Designing a minibinder against a Rhizobium DUF1476 protein

The binder covers a largely helical surface of the target, a DUF1476 domain-containing protein from Rhizobium, where aromatic and aliphatic side chains lie among charged ones. The binder is itself helical and has 94 residues. Every structure and every effect on binding described here is computed, not measured.

Target sequence, possibly one domain of the protein: MADLGDRKKAMEDQYFQDAERSIKLKSRMDRLLAQWIAGLIGRDDVAGYGAEITDARFKGGGDAGVLSKAISDLQAAGQNVSEQDVSAKMSEFLVEAAGQP

Starting binder sequence: SSEERERVLKRLLEIAKEIVVKGKDIEPPVVMENYKREIKANGLSVTEAEGVFAVYIRLTYYKRNGEKEEKKELIEEIETMEALELLKKVVSEL

Computed backbone of the complex, before any changes:
Amino acid sequence: MADLGDRKKAMEDQYFQDAERSIKLKSRMDRLLAQWIAGLIGRDDVAGYGAEITDARFKGGGDAGVLSKAISDLQAAGQNVSEQDVSAKMSEFLVEAAGQP
Amino acid sequence: SSEERERVLKRLLEIAKEIVVKGKDIEPPVVMENYKREIKANGLSVTEAEGVFAVYIRLTYYKRNGEKEEKKELIEEIETMEALELLKKVVSEL
């Protein structure tokens, strides 16, 4: 029989898990996005490009920074992409990330 | 400025360390609300707030699970690394 202290600990553990999952989903989405873009722009150093995407997230205030960098890099490589195209890919990758354990 | 932002992030990471190391009995949702308030007061982004919280979660996990060496290593990183680099490292490892 769980007492109030055990229930409090379990509720706190759930809060931590939920919070970490949200952050983890963004990290996984960024990794998937970086893989996709690296392939399109011919970057051999996929891990290094992934680090650039993470940096853009921090410097550009989240998703907006990632989106801006992605559009810029794809267009610089001659890819005909719109903001909506990239945003749609990010949503697809977020769903894919959510399917991972 | 980037120097001012670094000082704010270091202060928030020091607070996270103090909460965990000194055994302050503060519930996690209260800790998150405190970080949200500091973010607003100091002009930090949501991403930076999430990074600080990720470090706090990791440090709490190590303490609760008796991961003494992992806890010590993270504390050293808080004390020695540039804050932004530590946040990026911790978030990317998730």

Replacements are always in the binder. Each mutant is made from the current lead, the best design so far, and compared with it.

1. Q: Binder Glu70, in helix 4, has no lasting contact with the target. What does Glu70→Lys do?
A: The mutant is predicted to bind more tightly and becomes the current lead. Lys70 makes no lasting contact either. Elsewhere, binder Ser45 and Tyr61 settle against target Gly61 and Phe16, respectively. Binder Glu27 leaves both its salt bridge with target Lys8 and the like charge of target Glu12, and binder Arg58 loses its bridge to target Glu20. These shifts do not clearly explain the gain.

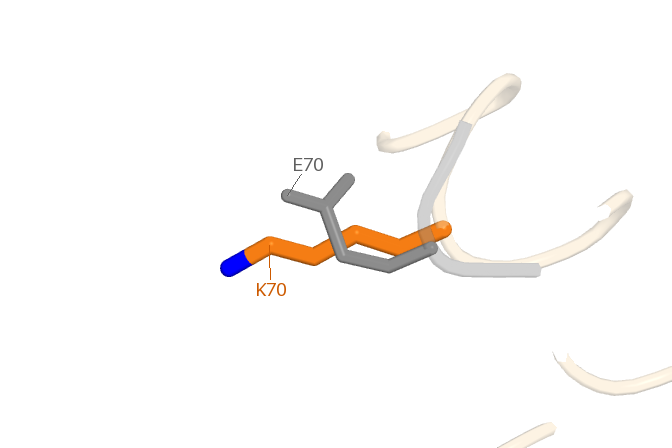
Glu70→Lys, with the old side chain gray and the new one orange; target residues are blue in close-ups, but none is near enough to appear here. The close-ups each come from a single predicted structure, whose polar contacts are dashed; only those that persist from model to model count as bonds in the text.

2. Q: Binder Tyr61, in helix 3, now rests on target Phe16. How does Tyr61→Gly fare?
A: The calculation strongly disfavors it and finds no reliable bound arrangement, so Tyr61 stays. Glycine removes the side chain and also tends to loosen a helix, and either effect could matter.

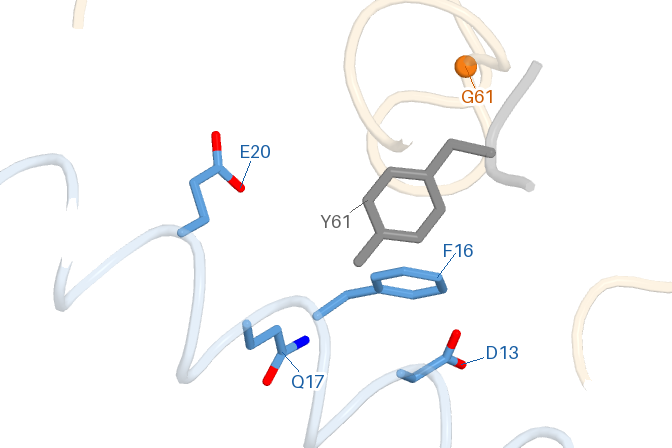
Tyr61→Gly beside target Asp13, Phe16, Gln17 and Glu20.

3. Q: In helix 3, binder Thr47 lies against target Arg57 and Phe58, while binder Glu50 touches target Ile23 and forms a salt bridge with target Lys26. What follows from Thr47→Ile/Glu50→Asp?
A: Predicted binding is far weaker, with no convincing complex, and the pair is dropped. The shorter aspartate may reach target Lys26 poorly, or the nonpolar isoleucine may suit its charged surroundings badly.

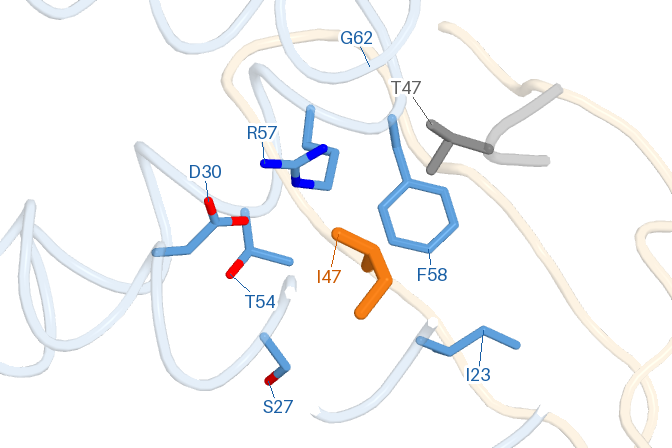
Thr47→Ile laid onto the earlier pose, near target Ile23, Arg57, Phe58 and Gly62.

4. Q: Further along helix 3, binder Phe53 nestles against target Tyr15, Phe16 and Ala19, and binder Arg64 bridges to target Glu12 and Asp13. What about Phe53→Leu/Arg64→Asn?
A: This mutant is predicted to bind much more weakly and is set aside. Its position on the target is uncertain. Leucine offers less surface to the aromatic patch and asparagine cannot form salt bridges, but the two costs cannot be separated here.

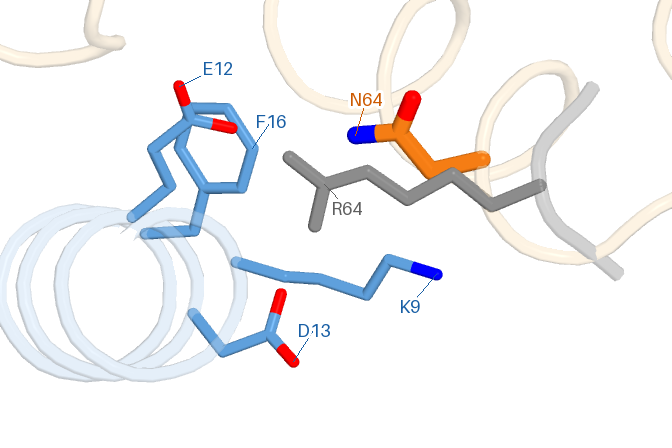
Arg64→Asn laid onto the earlier pose, near target Lys9, Glu12, Asp13 and Phe16.

5. Q: Back at binder Tyr61, which leans on target Phe16, what does Tyr61→His do?
A: Predicted binding is about the same, and the current lead stands. His61 has no persistent target contact. Binder Val91 and Ser92 gain backbone hydrogen bonds to target Ser27 and Arg31, while binder Ser45 leaves target Gly61. Since the tyrosine's contact seems dispensable, glycine more likely suffers from weakening the helix.

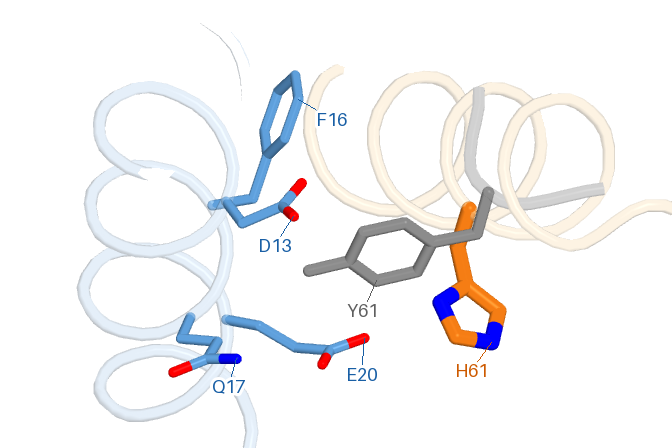
Tyr61→His beside target Asp13, Phe16, Gln17 and Glu20.

6. Q: Binder Pro28, in helix 2, sits against target Glu12, Tyr15 and Phe16, and binder Glu48, in helix 3, only grazes target Phe58. How does Pro28→Lys/Glu48→Asp compare?
A: It is heavily disfavored by the calculation, yields no dependable complex and is discarded. Lysine may fit the aromatic patch less well than compact proline, and aspartate is a poorer helix former than glutamate. Either could be responsible.

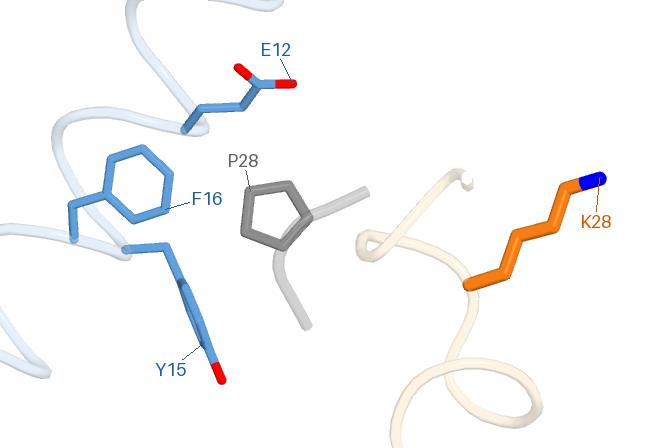
Pro28→Lys laid onto the earlier pose, near target Glu12, Tyr15 and Phe16.

7. Q: Binder Glu50 touches target Ile23 and pairs with target Lys26. What is the effect of Glu50→Arg?
A: Much weaker binding is predicted, with no trustworthy placement, so Glu50 remains. The reversal puts a positive charge near target Lys26 and Arg57, probably turning attraction into repulsion.

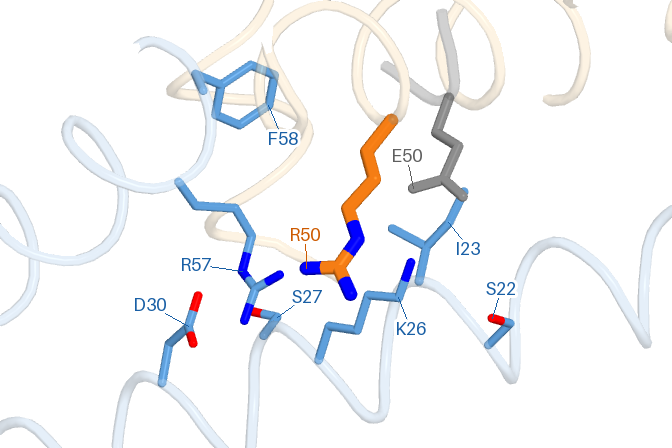
Glu50→Arg laid onto the earlier pose, near target Ile23, Lys26, Arg57 and Phe58.

8. Q: Binder Glu48 makes only glancing contact with target Phe58. What happens with Glu48→Val?
A: The calculation strongly disfavors the mutant, and it is not kept. No clear binding mode emerges. So slight a contact does not explain the loss, though valine, which branches next to the backbone, may unsettle helix 3.

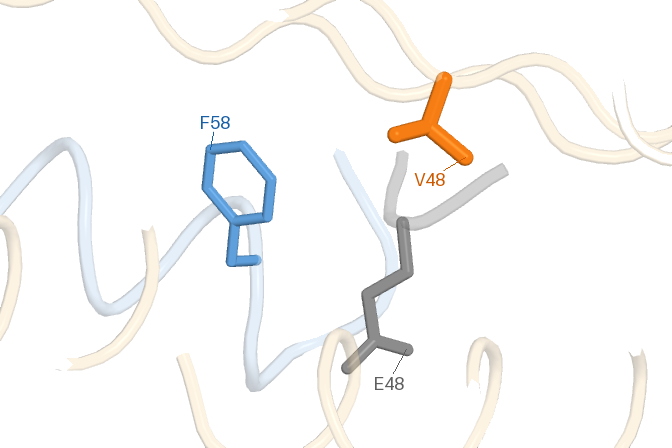
Glu48→Val laid onto the earlier pose, next to target Phe58.

9. Q: Binder Thr47 rests against target Arg57 and Phe58. What does Thr47→Asp bring?
A: The mutant is predicted to bind more tightly and takes over as the current lead. Asp47 keeps that packing and adds salt bridges to target Lys26 and Arg57. A negative charge appears to complement this basic patch better than a neutral hydroxyl does.

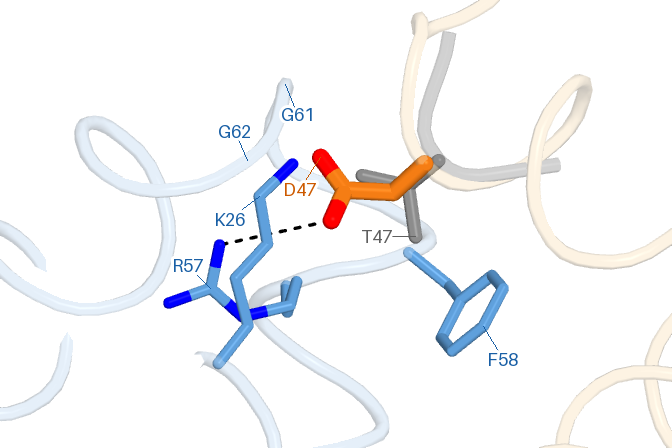
Thr47→Asp among target Lys26, Arg57, Phe58, Gly61 and Gly62.

10. Q: Binder Leu87, in helix 5, contacts target Phe58. How does Leu87→Met fare?
A: The calculation shows no real preference, and Leu87 is retained. Methionine touches the same ring, while binder Met32 gains contact with target Tyr15 and binder Val91 loses target Phe58. Either hydrophobic side chain seems to serve.

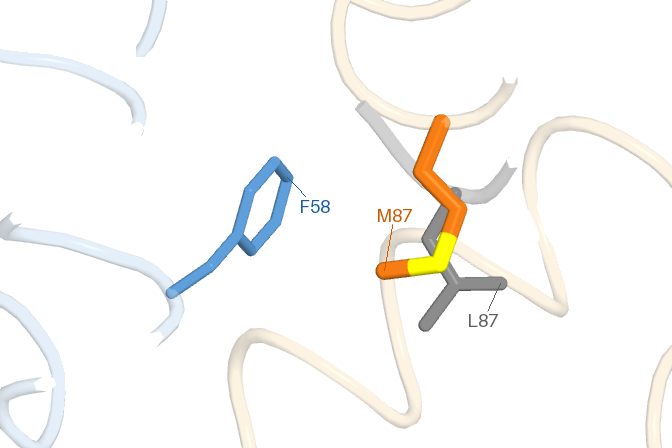
Leu87→Met next to target Phe58.

11. Q: Binder Asp47 bridges to target Lys26 and Arg57 and lies against target Arg57 and Phe58. Binder Glu50 meets target Ile23 and Lys26, and binder Ala54, also in helix 3, just brushes target Ile23. What comes of Asp47→Ser/Glu50→Lys/Ala54→Leu?
A: It is predicted to bind far more weakly, has no well-defined position and is dropped. Removing both acids from the basic patch while adding a lysine is a likely cause, although the larger leucine might also crowd target Ile23.

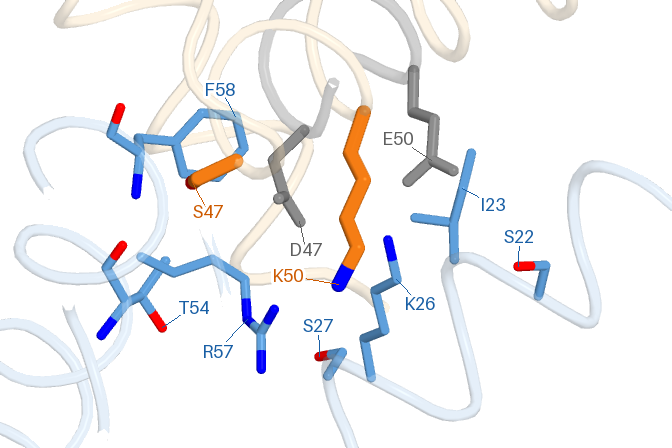
Asp47→Ser/Glu50→Lys laid onto the earlier pose, near target Ile23, Lys26, Arg57 and Phe58.

12. Q: Along binder helix 3, Glu48 skims target Phe58, Gly51 has no lasting target contact, and Tyr61 touches target Phe16. What does Glu48→Tyr/Gly51→Phe/Tyr61→Arg do?
A: The calculation favors it, making it the current lead. Binder Tyr48 lies against target Phe58 and Gly61 and hydrogen-bonds to their backbone, Phe51 covers target Arg57 and Phe58, and Arg61 forms a salt bridge with target Glu20. Binder Arg5 and Ser45 gain hydrogen bonds to the backbone of target Lys59 and Gly61, and binder Glu27 regains target Lys8. Binder Asp47 gives up its packing on target Arg57 and Phe58, and binder Lys88 leaves target Thr54. Fuller burial of target Phe58 and the new charge pairing plausibly help, but no single replacement can be credited.

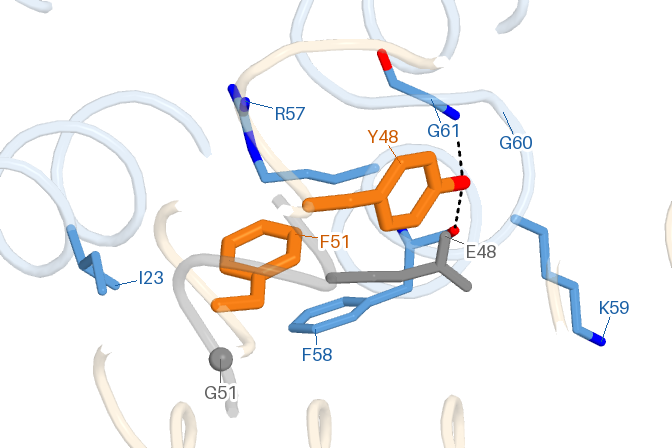
Glu48→Tyr/Gly51→Phe beside target Ile23, Arg57, Phe58 and Gly61.

13. Q: Binder Tyr48 engages target Phe58 and Gly61, and binder Leu84, in helix 5, touches target Phe58 and Lys59. What about Tyr48→Leu/Leu84→Ile?
A: Tighter binding is predicted, and both replacements enter the current lead. Leu48 still touches target Phe58, without the tyrosine's hydrogen bonds, and Ile84 keeps its predecessor's partners. Binder Lys88 now presses against target Asp55 but also nears the like charge of target Lys59. The hydrogen bonds seem unnecessary, though the contacts leave the gain itself unexplained.

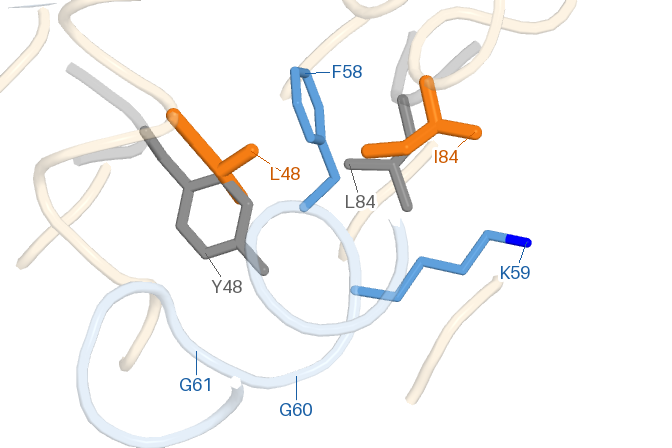
Tyr48→Leu/Leu84→Ile beside target Phe58, Lys59, Gly60 and Gly61.

14. Q: Binder Arg5, in helix 1, lies along target Lys59 and hydrogen-bonds to its backbone. Binder Pro28 contacts target Glu12, Tyr15 and Phe16, and binder Leu48 contacts target Phe58. How does Arg5→Phe/Pro28→Tyr/Leu48→Trp compare?
A: It is strongly disfavored by the calculation and left behind. Phe5 scarcely reaches target Phe58 and Lys59, Tyr28 keeps only target Tyr15, and Trp48 stays on target Phe58. Binder Asp47 and Lys88 also stop packing against target Lys26 and Asp55. The lost hydrogen bond and a poorer fit of the bulky rings may both contribute.

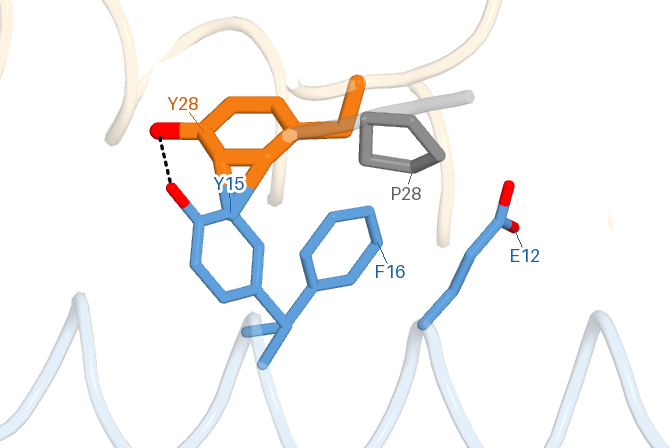
Pro28→Tyr beside target Glu12, Tyr15 and Phe16.

15. Q: Binder Arg5 holds the backbone of target Lys59, while binder Met32, in helix 2, lightly brushes target Tyr15 and Ala19. What follows from Arg5→Trp/Met32→Thr?
A: The mutant is predicted to bind much more weakly, so the current lead stands. Trp5 touches target Lys59 without the hydrogen bond, and Thr32 gains one to target Tyr15. Binder Val91 and Leu94 lose contact with target Phe58 and Lys24. Losing Arg5 is again a possible cause, but it is not tested alone.

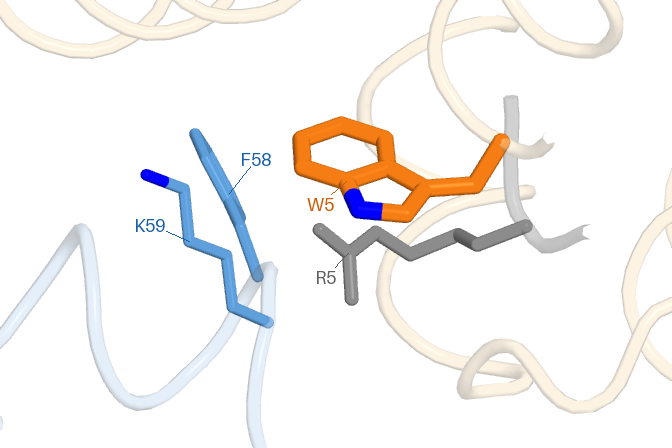
Arg5→Trp beside target Phe58 and Lys59.

16. Q: Binder Ile57, in helix 3, sits against target Phe16 and Glu20. What does Ile57→Tyr do?
A: The calculation disfavors it by a wide margin, and Ile57 stays. Tyr57 touches the same residues, so the contacts offer no explanation. Perhaps the ring is too large for the space.

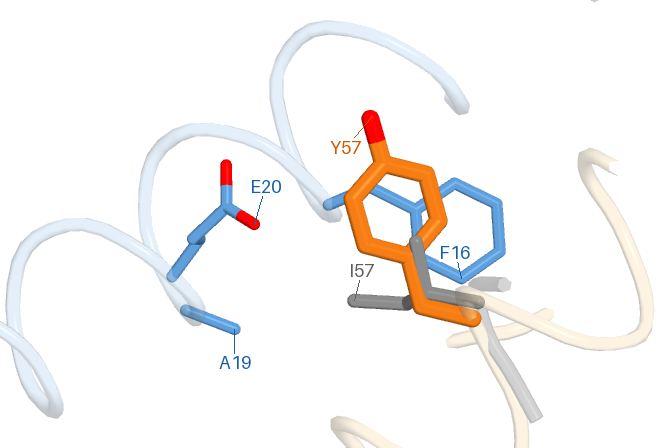
Ile57→Tyr beside target Phe16, Ala19 and Glu20.

The best design overall is mutant 13, which differs from the start by Thr47→Asp/Glu48→Leu/Gly51→Phe/Tyr61→Arg/Glu70→Lys/Leu84→Ile. It is predicted to bind far more tightly than the starting binder, and its interface is modelled with confidence.

Final binder sequence: SSEERERVLKRLLEIAKEIVVKGKDIEPPVVMENYKREIKANGLSVDLAEFVFAVYIRLTRYKRNGEKEKKKELIEEIETMEAIELLKKVVSEL

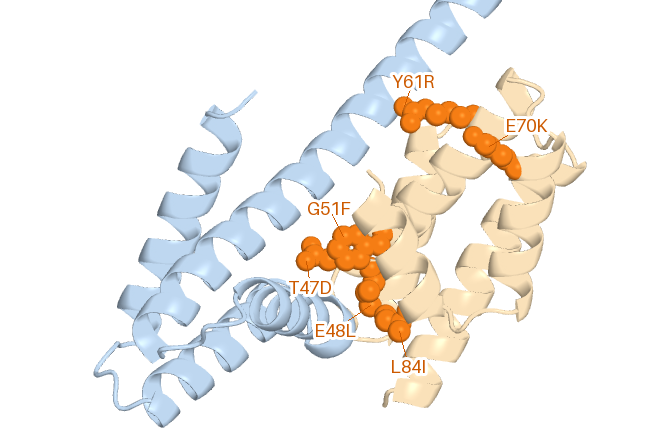
The whole final complex, with the target pale blue, the binder pale orange and the side chains that differ from the start as orange spheres.

Against this target, the predictions favor hydrophobic cover for its aromatic patches. Target Phe58 is surrounded by binder Leu48, Phe51, Ile84, Leu87 and Val91, with methionine tolerated at 87, and binder Phe51, Val91 and Leu94 also cover target Ile23. The patch formed by target Tyr15 and Phe16 takes the compact binder prolines 28 and 29, the rings of Phe53 and Tyr56, and the branched Ile57 and Thr60. Several of these positions are never varied, so their roles rest on the modelled structure alone.

Around these patches, the predictions favor complementary charges: acids at binder 47 and 50 facing the basic patch of target Lys26 and Arg57, and binder Arg61, Arg64 and Lys88 facing target Glu20, the Glu12 and Asp13 pair, and Asp55, respectively. Binder Arg5 adds a hydrogen bond to the backbone of target Lys59, and binder Lys70 is favored for no evident reason.

The clearest things to avoid in the binder, each disfavored by the calculation on its own, are arginine at 50, tyrosine at 57, and the poor helix formers glycine at 61 and valine at 48. Replacing binder Arg5, Pro28, Phe53 or Arg64 also looks risky, although that evidence comes only from combined replacements.